# Designing a minibinder for a bacterial glycine cleavage system H protein

The target, a bacterial glycine cleavage system H protein, has this sequence: MKKSKKIFYSEDHLWVMPKGKNTVLVGITEYLISDKDIEKITIDGDENSILYVGDVVGEIITKDDDSIEIILPVSGKLKKINKEVIENPEIILDDPYDQGWLMEIELDQDLSSFSLLTPEEYKQLIEET

The starting design is a 75-residue minibinder: QSEEQLQHRIGYLILIFLKRKKRKGELTEEDEERMRIVNAFLAGSITFTEEEFEAFIEYFGGEKHLMILIRRIRQ

The site includes the target's acidic E11 and D12, a loop from V53 to V56, the region from Q109 to L117, and a helix carrying E121, Q124, L125 and E128. The binder meets it with helices 1 and 4.

All structures and outcomes here are computed, and no affinity has been measured. Each trial makes one or more substitutions in the running best, initially the starting design, and is compared with it.

## Trial 1: R20→K

Binder R20, in helix 1, forms salt bridges with target E11 and D12. What does R20→K do?

The variant is a better predicted binder and becomes the running best. K20 keeps the bridge to D12. Lysine's smaller charged tip may suit this acidic spot, although the contacts alone do not explain the gain.

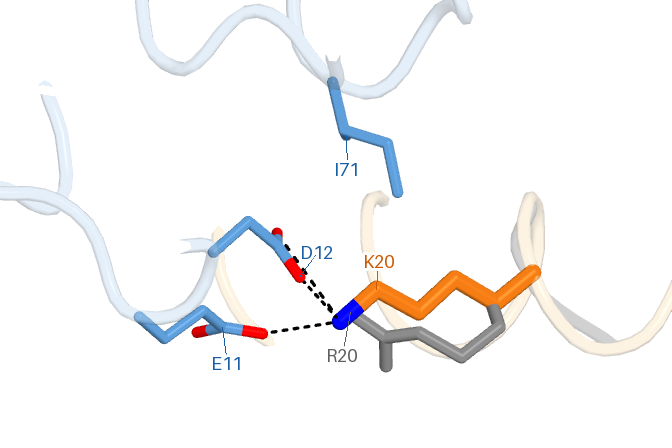
R20→K is shown near target E11, D12 and I71, with the old side chain gray, the new one orange and target residues blue. Only one of the repeated predictions is pictured each time, with dashes for its possible hydrogen bonds; only those that persist from model to model count as bonds in the text.

## Trial 2: Y12→W

Binder Y12, in helix 1, rests against target V53, Q109, S113 and F114 and hydrogen-bonds to Q109. How does Y12→W fare?

It is expected to be a far weaker binder and is set aside. The model cannot place it reliably on the target. Tryptophan's double ring is probably too bulky for the space.

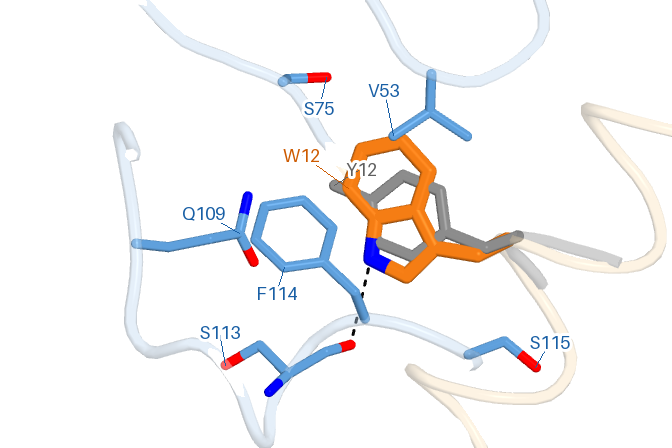
Y12→W is shown with target V53, Q109, S113, F114 and S115.

## Trial 3: R23→M

Binder R23, in helix 1, hydrogen-bonds to the backbone of target G54 and lies against V56. What follows from R23→M?

The result is a much poorer predicted binder, so R23 stays. No dependable binding arrangement emerges. Methionine is long but lacks arginine's charge and hydrogen-bond donors, which this loop appears to need.

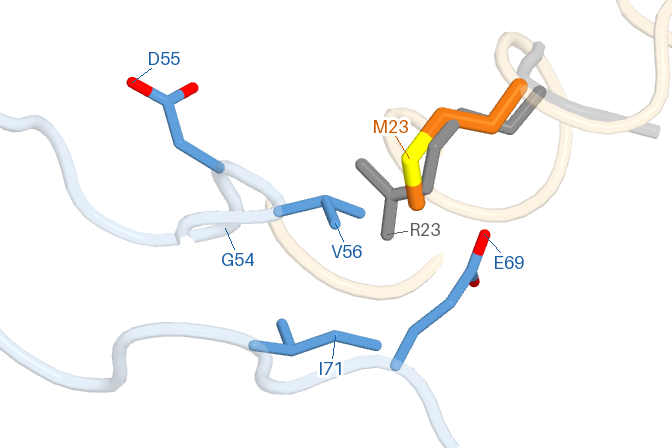
R23→M is shown beside target G54, D55 and V56.

## Trial 4: R23→H and L69→M

Binder R23 holds the target loop at G54 and V56, while L69, in helix 4, leans on target E11. What happens with R23→H and L69→M?

The pair is expected to make a far weaker binder and is dropped. H23 touches and hydrogen-bonds to target E69 instead of the loop, and M69 meets target L117. Histidine may be too short to replace arginine, though either substitution could contribute.

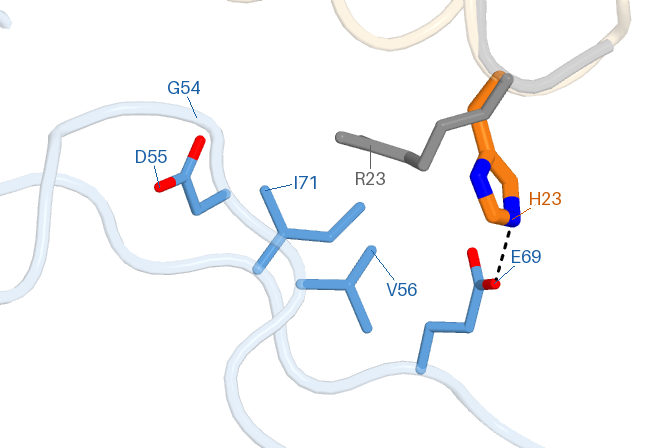
R23→H is shown with target G54, D55, V56, E69 and I71.

## Trial 5: L69→F and R72→K

In helix 4, binder L69 contacts target E11 and R72 forms a salt bridge with target E128. How do L69→F and R72→K compare?

They give a poorer predicted binder, and neither is kept. F69 touches target E11 and L125, and K72 preserves the bridge, while binder H8 loses a hydrogen bond to the backbone of target S113. The rigid ring may fit awkwardly, but the contacts offer no clear cause.

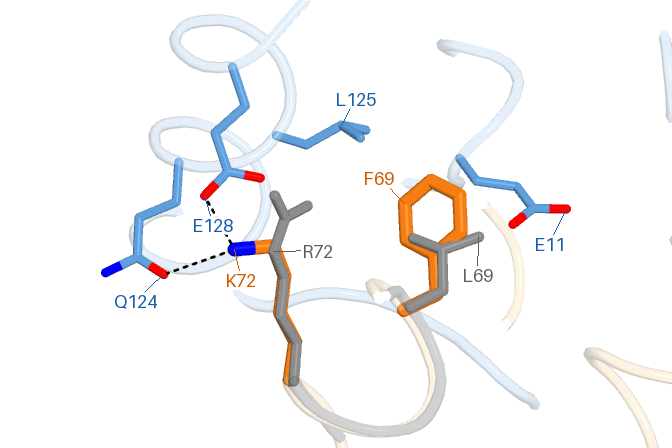
L69→F and R72→K are shown with target E11, Q124, L125 and E128.

## Trial 6: L13→K and L15→A

In helix 1, binder L13 sits against target S115 and L15 only grazes target V53. What comes of L13→K with L15→A?

This is a far poorer predicted binder, and both leucines remain. Its position on the target is uncertain. Lysine may bring a charge into a tight space, or alanine may remove support for the helix; the trial cannot separate these possibilities.

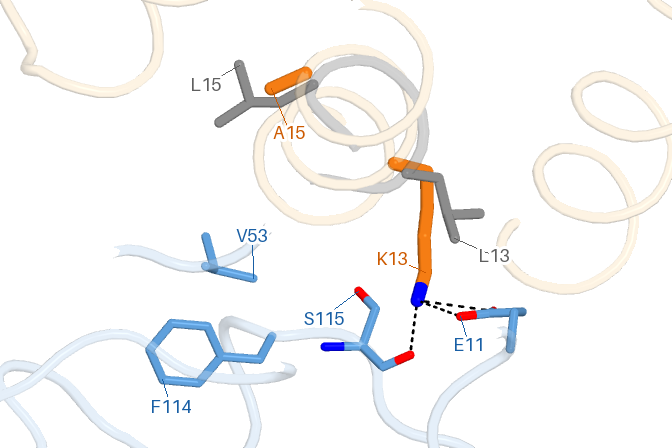
L13→K and L15→A are shown near target E11, V53, F114 and S115.

## Trial 7: Q5→M and R9→S

In helix 1, binder Q5 brushes target S112 and R9 hydrogen-bonds to the backbone of target L116. What is the effect of Q5→M and R9→S?

A much weaker binder is expected, so the running best stands. M5 still only brushes S112. S9 bonds to the target's S112 backbone and, through its own backbone, to S115. Binder H65 gains a hydrogen bond to target E11, and H8 loses its bond to S113. Position 9 may prefer a long, positive side chain, but its effect is not isolated.

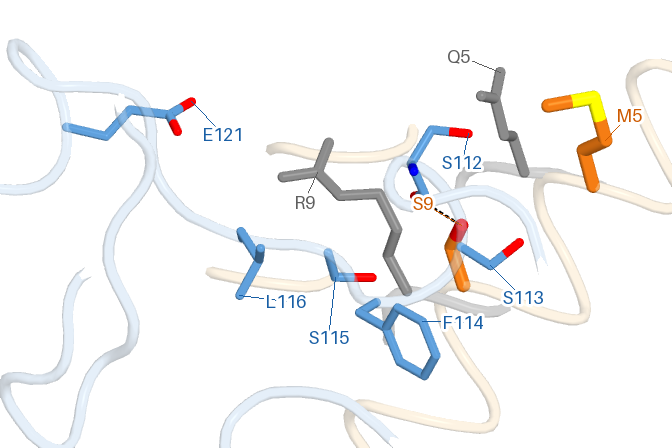
Q5→M and R9→S are shown along target S112 to L116, with E121.

## Trial 8: I73→L

Binder I73, in helix 4, has no consistent contact with the target. Does I73→L matter?

The variant is an about equally good predicted binder, and I73 is retained. L73 just reaches target S115, probably too lightly to count. The bond from binder H8 to target S113 disappears here too, suggesting that it is dispensable.

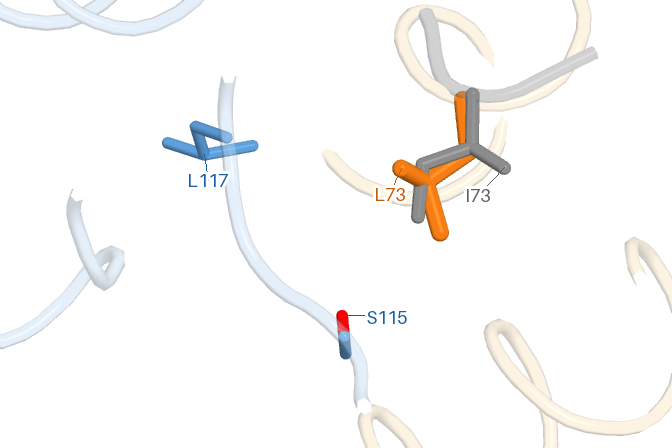
I73→L is shown near target S115 and L117.

## Trial 9: K19→I and R23→E

Binder K19, in helix 1, hydrogen-bonds to the backbone of target V53, touches G54 and forms a salt bridge with D55. Binder R23 grips the same loop at G54 and V56. Where do K19→I and R23→E lead?

They yield a far poorer predicted binder and are discarded. The binder docks differently, with I19 against target I126 and E127, and E23 touching target T129 and hydrogen-bonding to Y31. Neither new side chain can donate a hydrogen bond to the loop, and D55 may repel the glutamate.

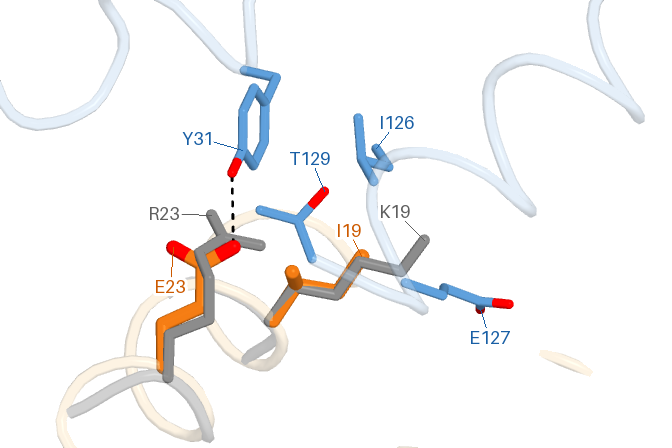
K19→I and R23→E are shown with target Y31, I126, E127 and T129, the old binder laid onto the new pose.

## Trial 10: K20→E and R23→E

Binder K20 pairs with target D12, and R23 contacts target G54 and V56. How does the design respond to K20→E and R23→E?

It is expected to be a far weaker binder, so both basic residues stay. No convincing complex is modelled. Repulsion is a likely cause, since the glutamates would face a surface carrying E11, D12 and D55.

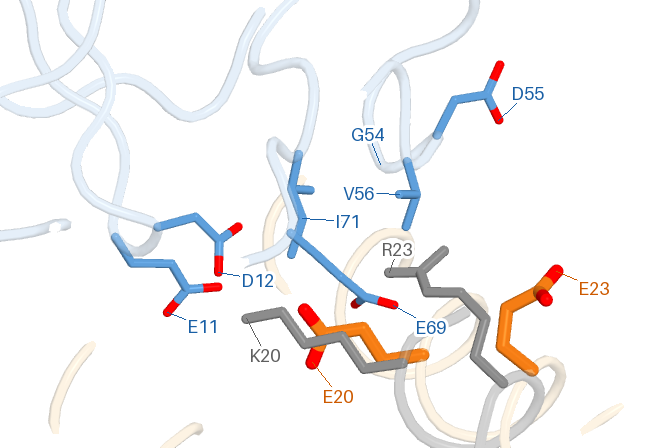
K20→E and R23→E are shown with target E11, D12, G54, D55 and V56.

## Trial 11: I16→L

Binder I16, in helix 1, nestles against target V53. What does I16→L change?

The variant is a much poorer predicted binder and is not carried forward. L16 still touches V53, but binder K20 loses its bridge to target D12, and R9 trades its bond to target L116 for one to S115. Binder H8 lets go of target S113, while R23 and H65 pick up target I71 and E11, respectively. Leucine's different branching may nudge the whole helix.

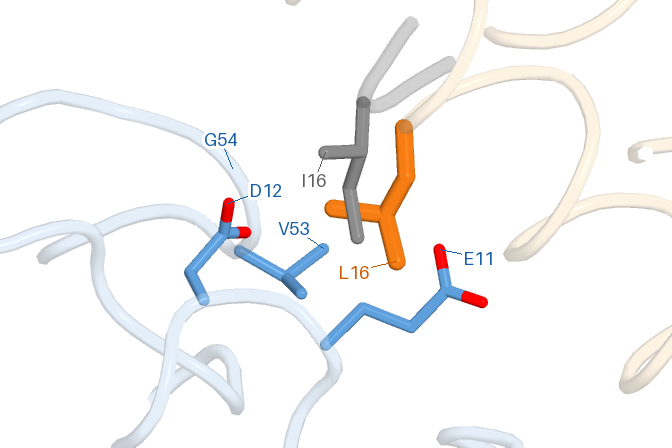
I16→L is shown with target E11, D12, V53 and G54.

## Trial 12: K20→V

Binder K20 makes a salt bridge to target D12. What is the result of K20→V?

A far weaker binder is expected, and K20 remains. The model finds no trustworthy placement. Valine is short, uncharged and poorly suited to helices. Together with the arginine, lysine and glutamate variants, this suggests that the position needs a long, positive side chain.

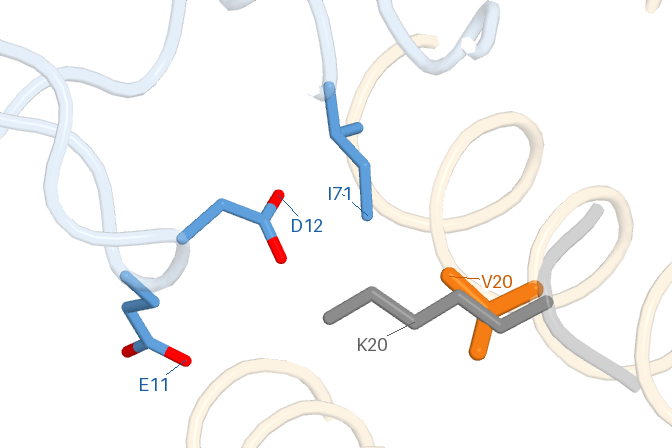
K20→V is shown near target E11, D12 and I71.

## Trial 13: L13→A and R72→I

Binder L13 contacts target S115, and R72 pairs with target E128. How do L13→A and R72→I fare?

Together they make a better predicted binder, which becomes the running best. A13 lightly touches target E11 and S115, while I72 lies against target E121, Q124 and L125. Binder R9 and Y12 gain contacts with S115 and H65 reaches target T129, although H8 loses its bond to S113. Alanine may let helix 1 settle closer while isoleucine adds nonpolar contact, but neither can be credited alone.

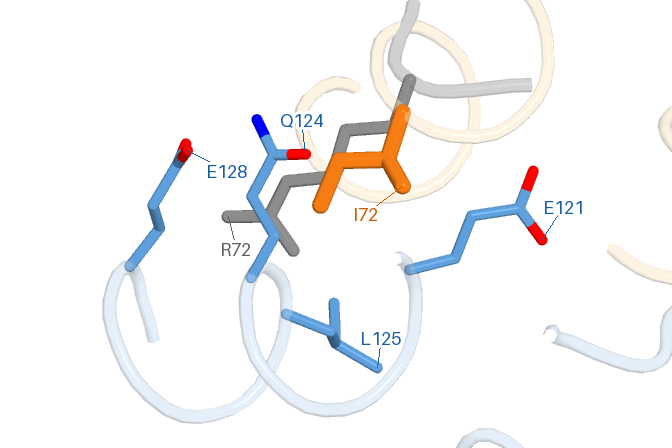
R72→I is shown with target E121, Q124, L125 and E128.

## Trial 14: L69→K

Binder L69 now touches target E11, L117 and L125. What does L69→K bring?

It is neither a better nor a poorer predicted binder to any clear degree, so L69 stays. K69 forms a salt bridge with E11 and hydrogen bonds with target S115, but leaves L117 and L125. The polar gains may offset the lost nonpolar contact.

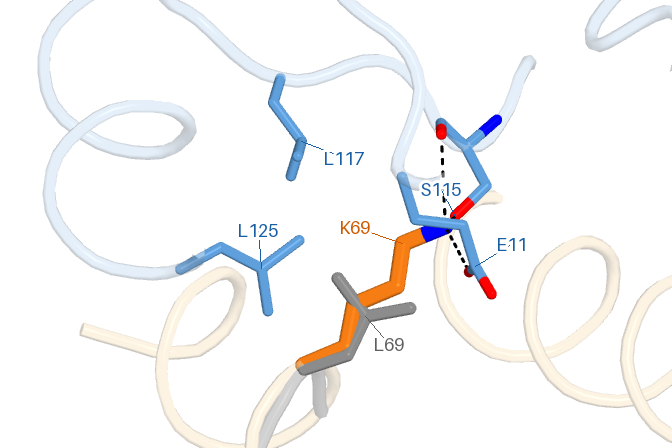
L69→K is shown with target E11, S115, L117 and L125.

## Trial 15: G11→S and Y12→H

Binder G11, in helix 1, makes no lasting target contact. Y12 lies among target V53, Q109, S113, F114 and S115, hydrogen-bonding to Q109. What happens with G11→S and Y12→H?

The variant is expected to be about as strong a binder, and the running best is unchanged. S11 stays clear of the target, while H12 touches V53 and F114 and bonds to the S113 backbone. Binder I16 gains contact with target G54, and R9 loses its bond to S115. A smaller ring seems to fit where tryptophan does not.

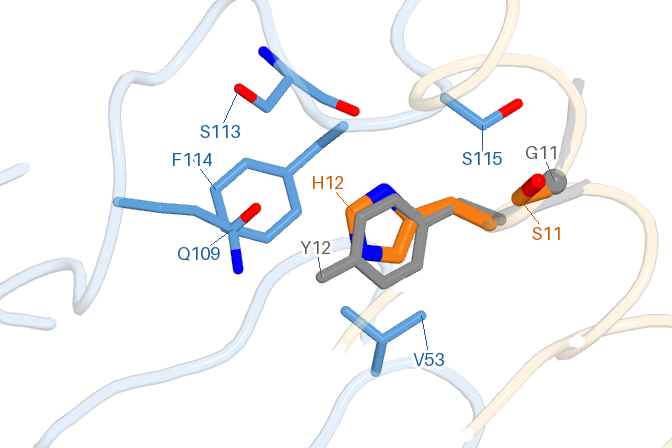
G11→S and Y12→H are shown with target V53, Q109, S113, F114 and S115.

## Trial 16: I72→V

Binder I72 rests on target E121, Q124 and L125. How does I72→V compare?

The two are similar predicted binders, and I72 is kept. V72 holds E121 and Q124 but no longer reaches L125. A compact branched side chain appears sufficient.

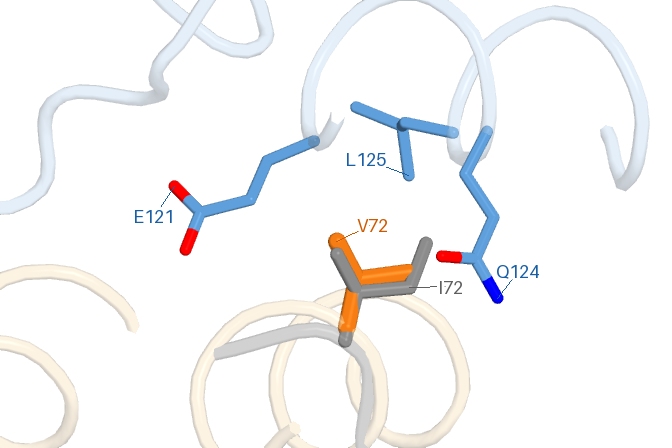
I72→V is shown with target E121, Q124 and L125.

## Trial 17: R9→K and Y12→L

Binder R9 hydrogen-bonds to target S115 and L116 and forms a salt bridge with E121. Y12 contacts target V53, Q109 and S113 to S115. What follows from R9→K and Y12→L?

The pair gives a comparable predicted binder and is not adopted. K9 keeps only its backbone's bond to S115, and L12 touches only F114. Binder H8 now bonds to target Q109 and touches S113, while I16 reaches G54. These neighbors may compensate, and the L116 bond and E121 bridge appear inessential.

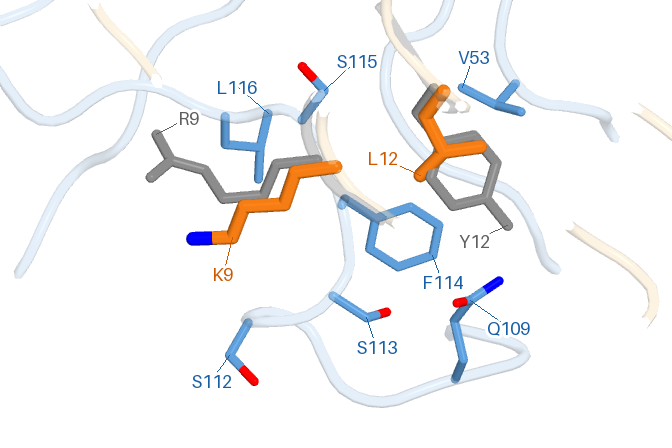
R9→K and Y12→L are shown with target V53, Q109 and S112 to L116.

## Trial 18: K19→Q

Binder K19 bonds to the backbone of target V53, touches G54 and pairs with D55. What does K19→Q do?

The design is expected to be a binder of much the same strength, so K19 stays. Q19 keeps the V53 and G54 contacts without the salt bridge. Donating a hydrogen bond probably matters more here than charge.

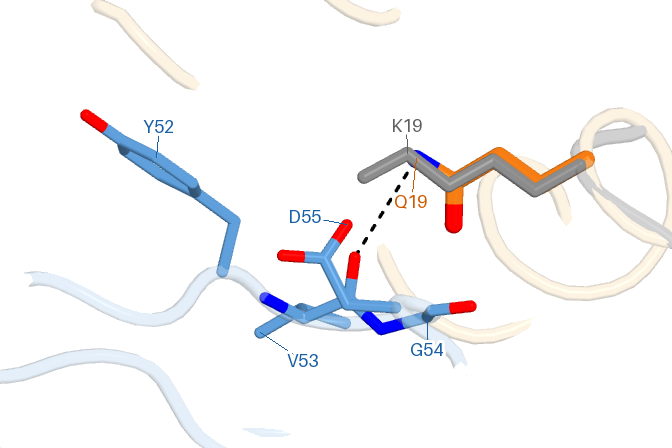
K19→Q is shown with target Y52, V53, G54 and D55.

## The final design

The overall best carries R20→K, L13→A and R72→I and is a far better predicted binder than the start. Its sequence is: QSEEQLQHRIGYAILIFLKKKKRKGELTEEDEERMRIVNAFLAGSITFTEEEFEAFIEYFGGEKHLMILIRIIRQ

Its interface is modelled with confidence. Binder K20 here bridges both target E11 and D12 and touches I71, while binder R71 pairs with target E128.

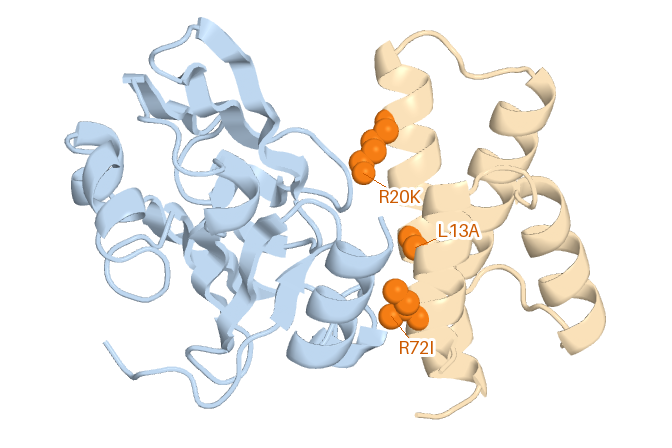
The whole final complex is shown with the target pale blue, the binder pale orange and side chains that differ from the start as orange spheres.

## What this target wants from a binder

The predictions favor a helix 1 with lysine at 20 facing the target's E11 and D12, isoleucine at 16 against V53, and arginine at 23 on the G54 backbone. Binder position 19 suits a long hydrogen-bond donor, either lysine or glutamine. In the combinations tried, position 9 accepts arginine or lysine, and position 12 accepts tyrosine, histidine or leucine.

They also favor alanine at binder position 13 together with isoleucine or valine at 72, which meets the target helix at E121 and Q124. Binder position 69 can use either leucine's nonpolar contacts or lysine's polar ones.

The predictions argue against tryptophan at binder position 12, leucine at 16, a short or acidic side chain at 20, and any of the tested replacements for R23.